User: What surface does this nanobody cover on its target, an archaeal thioredoxin-like fold domain-containing protein?

Target: MKMTTVELYYSDTCLTCHQVRALLMETLPKTVKFKEINTSYPEGKQKASELNIMSVPTVVIDKDVVFVGRVSKDELLKELSLRK

Starting nanobody: EVQLLESGGGLVQPGGSLRLSCAASGFTSLSNVLSWVRQAPGKGPEWVSGISVGDGKTYYADSVQGRFTISRDNSKNTLYLQMNSLRAEDTAVYYCARFVIVYDDGRLTFQLLLSRGQGTLVTVSS

Co-folded model of the target and the binder:
């Protein structure tokens, strides 16, 4: 069974990232794997570089950069509905 | 994985027209701006035009405004660029590429995603 993975790229200095995290926690169904990647540390910075992520918050769904800077609930649900 | 394949390039005289196509395969997010980027010999890449997957809004660089028209066939996942009134300075390798909309401090900009095609050569020469 293939599980959709949603990743939130954030940093320790990113105030708006908390709002995006809350939205994701409230909205993502239990069938979606949720991970957070802290770009304030070398490992997270390297992963961000590999996807050409230049700012946070950034939401990645199954290795696709989908939202940068802002996420709405309606847009998130539409994107999830395109995936199984 | 998304794959993009460009076609339709060739040799054309100044003032002529060409229509480029980009066949997409795989998945394309509603947040994407499907775009054409060109690179002339010895120059850096130049973004030419884009169309938003989510709302169909079109965007053009000043250098091609009024001469080029971008369009998309949603049922076929195919992106087109109609190029009219071609000039020698339009000579370049044209790439189809995916961008994502970035909202930063109330501004809307585009960020290149890692996916792009291999390109199709357009030569405008008498």
């Amino acid at each position: 069974m293939k599980m959709t993975t949603v990743e939130l790229y954030y940093s320790d200095t990113c105030l708006t990232c908390h709002q995006v995290r809350a939205l994701l926690m409230e909205t993502l169904p239990k069938t979606v794997k949720f991970k957070e990647i802290n770009t304030s540390y070398p490992e997270g910075k390297q992963k961000a570089s590999e996807l050409n992520i230049m700012s946070v918050p950034t939401v990645v769904i199954d290795k696709d950069v989908v939202f940068v800077g802002r996420v709405s609930k309606d847009e998130l649900l539409k994107e999830l509905s395109l995936r199984k | 994985e998304v794959q993009l394949l460009e076609s339709g390039g060739g040799l054309v005289q100044p003032g002529g027209s060409l229509r480029l196509s980009c066949a997409a395969s795989g998945f394309t997010s509603l947040s994407n701006v499907l775009s054409w980027v060109r690179q002339a010999p010895g120059k850096g890449p130049e973004w030419v035009s884009g169309i938003s997957v989510g709302d169909g809004k079109t965007y053009y660089a000043d250098s091609v405004q009024g001469r080029f028209t971008i369009s998309r066939d949603n049922s076929k996942n195919t992106l087109y660029l109609q190029m009219n009134s071609l000039r020698a300075e339009d000579t370049a390798v044209y790439y189809c590429a995916r961008f994502v909309i970035v909202y930063d401090d109330g501004r809307l900009t585009f960020q290149l995603l890692l996916s792009r095609g291999q390109g199709t050569l357009v030569t405008v020469s008498s």

Model: It covers a strand, D64 to V68, the helical residues K78, E79, L82 and R83, and loops around N52 and R70. The binder's CDR1 mainly meets the helix, and CDR3 the strand and loops. Numbering is sequential along each chain. All structures and outcomes here are computed rather than measured, so real binding may differ.

User: Which way does affinity move with L to I at binder position 30?

Model: It is predicted to stay put, so L30 remains. This CDR1 side chain trades the target's L82 for E75, keeping K78 and E79, while the binder's S31 loses its backbone hydrogen bond to E79. The two similar hydrophobic residues seem interchangeable here.

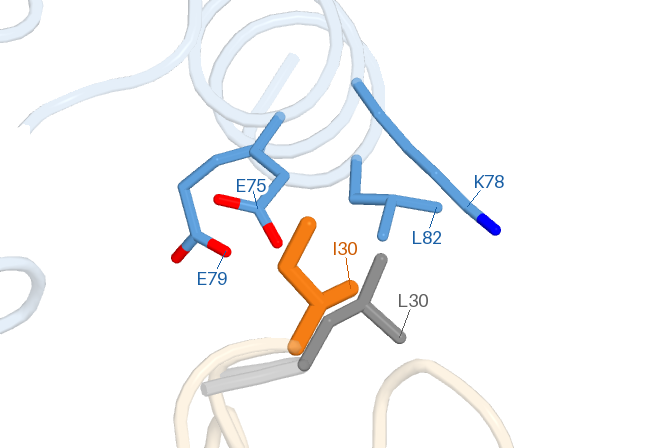
L to I at position 30 near target E75, K78, E79 and L82, with the old side chain gray, the new one orange and target residues blue. Each close-up shows one of several predicted models, with close polar atoms joined by dashes; a bond that most other predictions lack is treated as absent in the text.

User: Is R to S at position 98 an improvement?

Model: No, it is a large predicted step backward. R98 in CDR3 forms a salt bridge with the target's D64, which short, neutral serine cannot replace. That is the likely cause, though the variant has no reliable modelled placement.

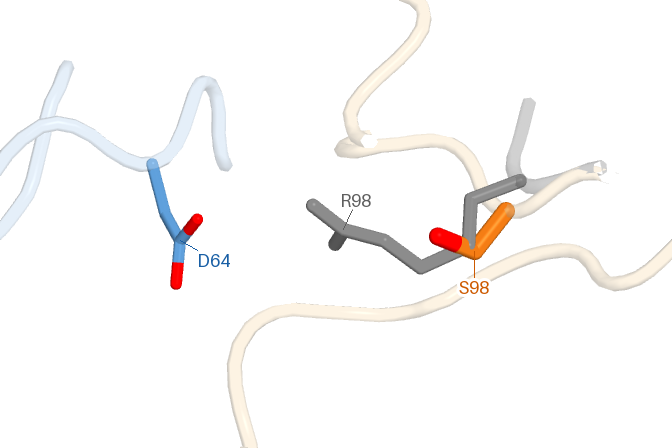
R to S at position 98, overlaid on the earlier pose, with target D64.

User: What's the verdict on T to I at position 28?

Model: Favorable: predicted binding is stronger, and this becomes the working design. Neither residue at this CDR1 position steadily touches the target. Elsewhere, the binder's Y103 gains a hydrogen bond to target R70 and its S31 loses the backbone bond to E79, so the benefit may be indirect.

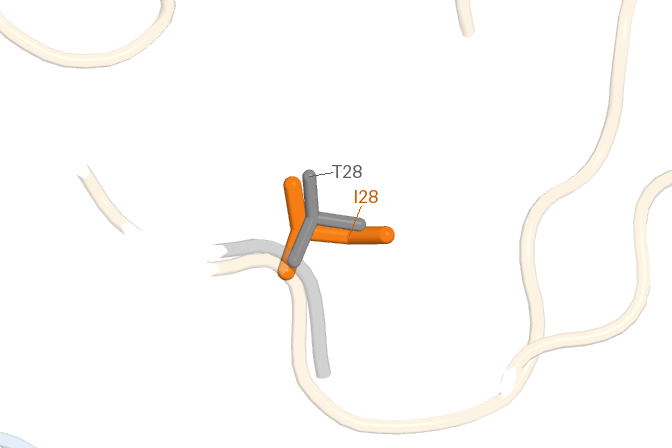
T to I at position 28, with no target residue near enough to draw.

User: Would F to D at position 27, with V to E at position 100, make binding worse or better?

Model: Far worse, by prediction. F27 in CDR1 rests against the target's L82 and R83, while V100 in CDR3 grazes its V65, V66 and V68. Acids probably suit these greasy contacts poorly, but the variant cannot be placed with confidence, and neither replacement can be blamed alone.

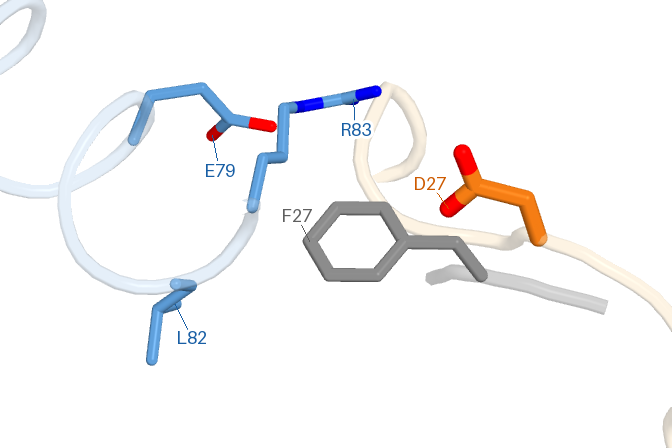
F to D at position 27, overlaid on the earlier pose, with target E79, L82 and R83.

User: Where does affinity go with F to I at position 27 plus L to I at position 30?

Model: Upward in the prediction, and both join the working design. Both positions let go of the target's L82: I27 keeps R83, and I30 adds E75. The binder's S31 also stops packing against V66. The replacement at 30 is neutral alone in the starting design, which hints at position 27 or the combination, but the contacts offer no clear explanation.

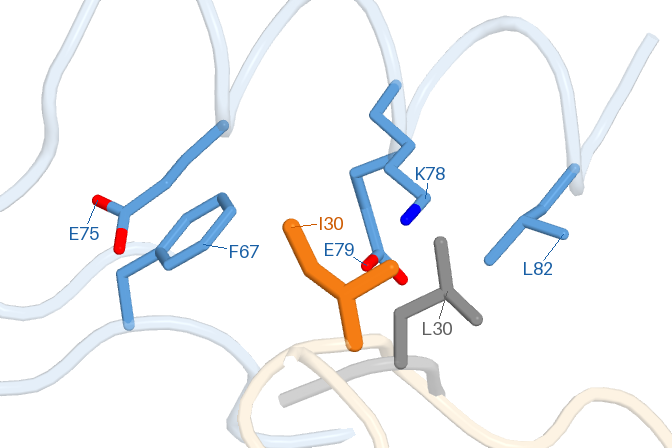
L to I at position 30, with target F67, E75, K78, E79 and L82.

User: Does I to H at position 30 improve on the working design?

Model: No, they are predicted to be roughly equal, so I30 stays. Histidine leans on the target's L82 instead of E75 and K78. The backbone hydrogen bond to E79 survives, which may explain why the side chain can vary.

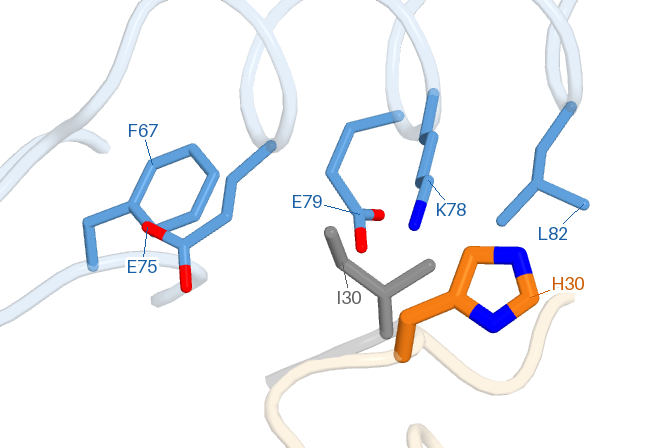
I to H at position 30, with target F67, E75, K78, E79 and L82.

User: What's the binding verdict on V to I at position 102?

Model: Unfavorable: weaker binding is expected. Either residue at this CDR3 position sits against the target's V68. The extra carbon may fit less comfortably, though the contacts show no difference.

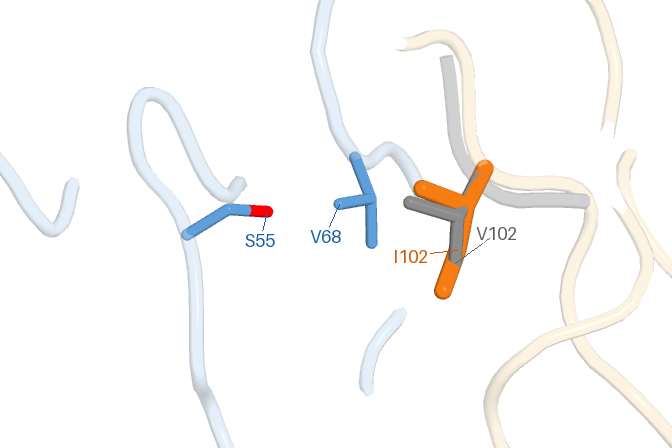
V to I at position 102, with target S55 and V68.

User: Would G to S at position 106 help or hurt?

Model: Neither, by prediction, so G106 stays. This CDR3 glycine brushes the target's R70, whereas serine makes no lasting contact. The binder's Y103 also loses its hydrogen bond to R70, apparently at little cost.

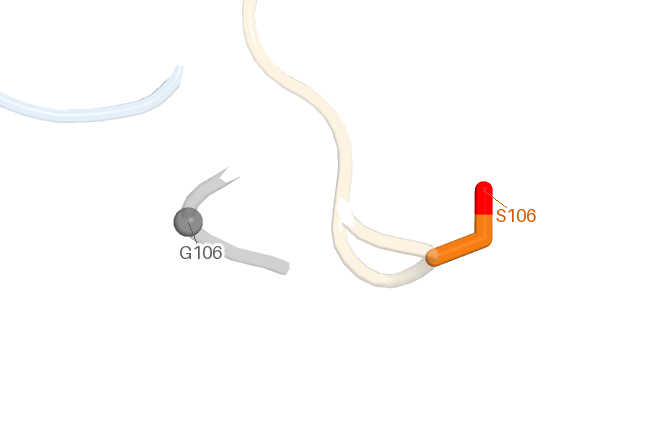
G to S at position 106, with the old binder overlaid on the new pose and no target residue near enough to draw.

User: Which direction does affinity take with I to K at position 101?

Model: Predicted affinity rises, and K101 enters the working design. Both residues at this CDR3 position only skim the target's V68, so the contacts leave the gain unexplained.

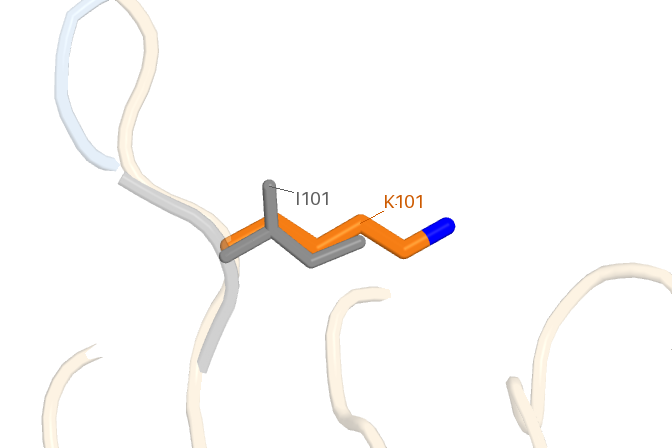
I to K at position 101, with no target residue near enough to draw.

User: Is I to Y at position 30, with K to M at position 101, an improvement?

Model: No, the prediction is about level, and neither is kept. Tyrosine swaps the target's E75 for L82 and retains the backbone bond to E79, while methionine stays at the fringe of V68. The binder's F110 gains target M54 as its V100 loses V68. The replacements could each be neutral or could cancel out.

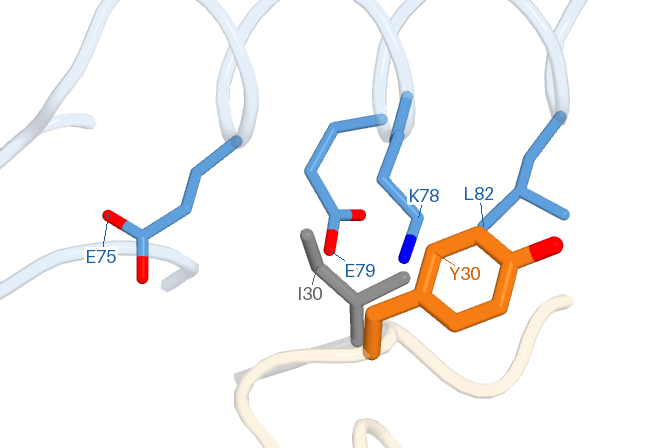
I to Y at position 30, with target E75, K78, E79 and L82.

User: What's the verdict on S to D at position 31?

Model: Very unfavorable: predicted binding is much weaker. S31 in CDR1 hydrogen-bonds to the backbone of the target's V66 and touches F67. Aspartate keeps F67 but loses the bond, and the binder shifts. Its negative charge also lands near the target's E75, probably adding repulsion.

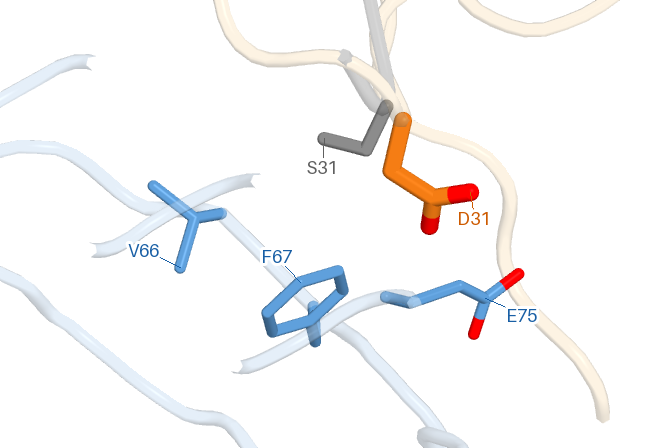
S to D at position 31, with target V66, F67 and E75.

User: Would Y to N at position 103 make a worse binder or a better one?

Model: A worse one, as modelled. Y103 in CDR3 pairs backbone to backbone with the target's V68, lies against G69 and R70, and hydrogen-bonds to R70. Asparagine keeps the pairing and bonds to R70's backbone, but loses G69. The new bonds apparently cannot make up for the ring's broad surface.

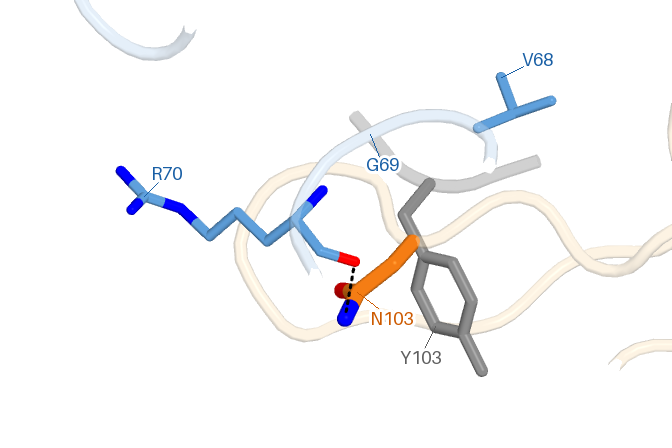
Y to N at position 103, with target V68, G69 and R70.

User: How does affinity move with I to Y at position 27?

Model: Sharply downward, in the prediction. Isoleucine touches the target's R83, and tyrosine adds L82 and E79, including a hydrogen bond to E79. These contacts do not explain the drop, a reminder that touching more of the target need not help.

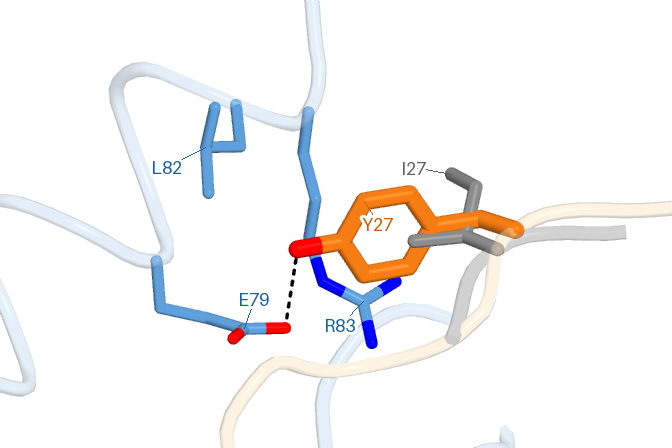
I to Y at position 27, with target E79, L82 and R83.

User: Does S to W at position 31 beat the working design?

Model: No, it is predicted to fall far behind. Tryptophan spreads over the target's V66, F67, V71, E75 and E79 but, like aspartate, forfeits the hydrogen bond to V66. The binder's V100 and Y103 also lose packing against V68 and G69, respectively, suggesting that the bulk disturbs CDR3.

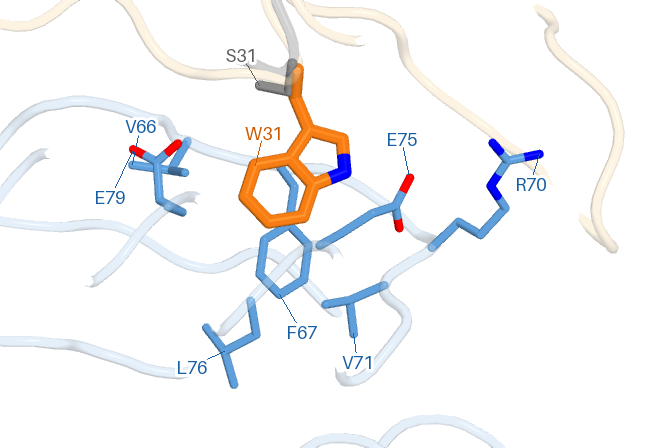
S to W at position 31, with target residues including V66, F67, V71, E75 and E79.

User: What's the verdict on L to G at position 114?

Model: Favorable: stronger binding is expected, and G114 joins the working design. This CDR3 leucine only grazes the target's D64 and V65, and glycine makes no steady contact. However, the binder's I30 now reaches F67, its V100 packs against V66, and its Q111 hydrogen-bonds to the backbone of N52. Removing the side chain may let the binder settle closer.

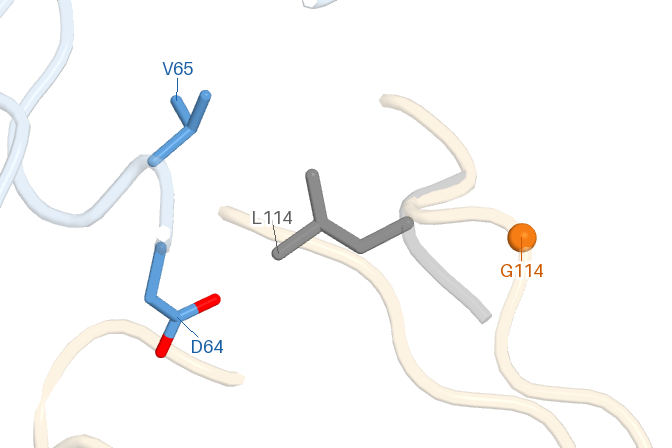
L to G at position 114, with target D64 and V65.

User: Would V to M at position 100 make binding worse or better?

Model: Much worse, by prediction. Both residues contact the target's V65, V66 and V68, but with methionine the binder's R98 loses its salt bridge to D64 and its Q111 loses the bond to N52. The longer side chain plausibly props CDR3 away.

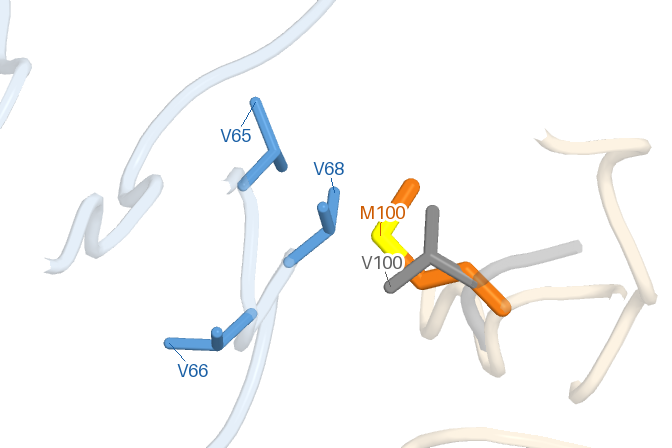
V to M at position 100, with target V65, V66 and V68.

User: Which design is best overall?

Model: The one carrying I27, I28, I30, K101 and G114. It is predicted to bind far better than the start, with a confidently modelled interface.

Final nanobody: EVQLLESGGGLVQPGGSLRLSCAASGIISISNVLSWVRQAPGKGPEWVSGISVGDGKTYYADSVQGRFTISRDNSKNTLYLQMNSLRAEDTAVYYCARFVKVYDDGRLTFQLLGSRGQGTLVTVSS

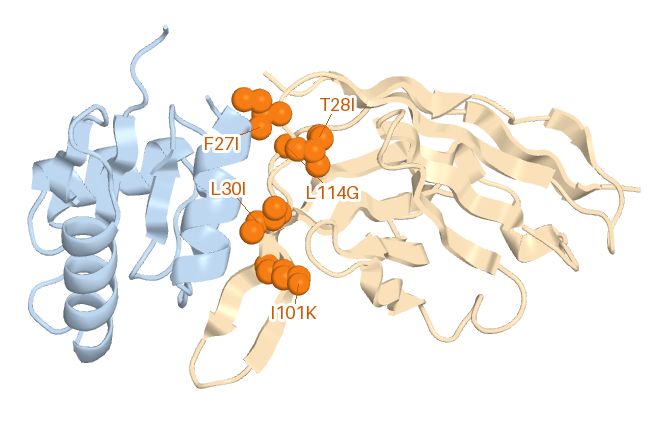
The whole final complex, with the target pale blue, the binder pale orange and side chains that differ from the start as orange spheres.

User: What does this target want from a binder?

Model: Along the target's strand, the predictions favor a close fit: arginine at binder position 98 for D64, compact valines at 100 and 102 against the target's valines, serine at 31 for the backbone of V66, and tyrosine at 103 over G69 and R70. At the helix, they favor isoleucines at 27 and 30 together, though 30 tolerates several side chains while its backbone bonds to E79. Away from close contact, they prefer isoleucine at 28, lysine at 101 and glycine at 114.

They disfavor losing the binder's R98 or the ring at 103, longer side chains at 100 or 102, acid or bulk at 31, tyrosine at 27, and paired acids at 27 and 100.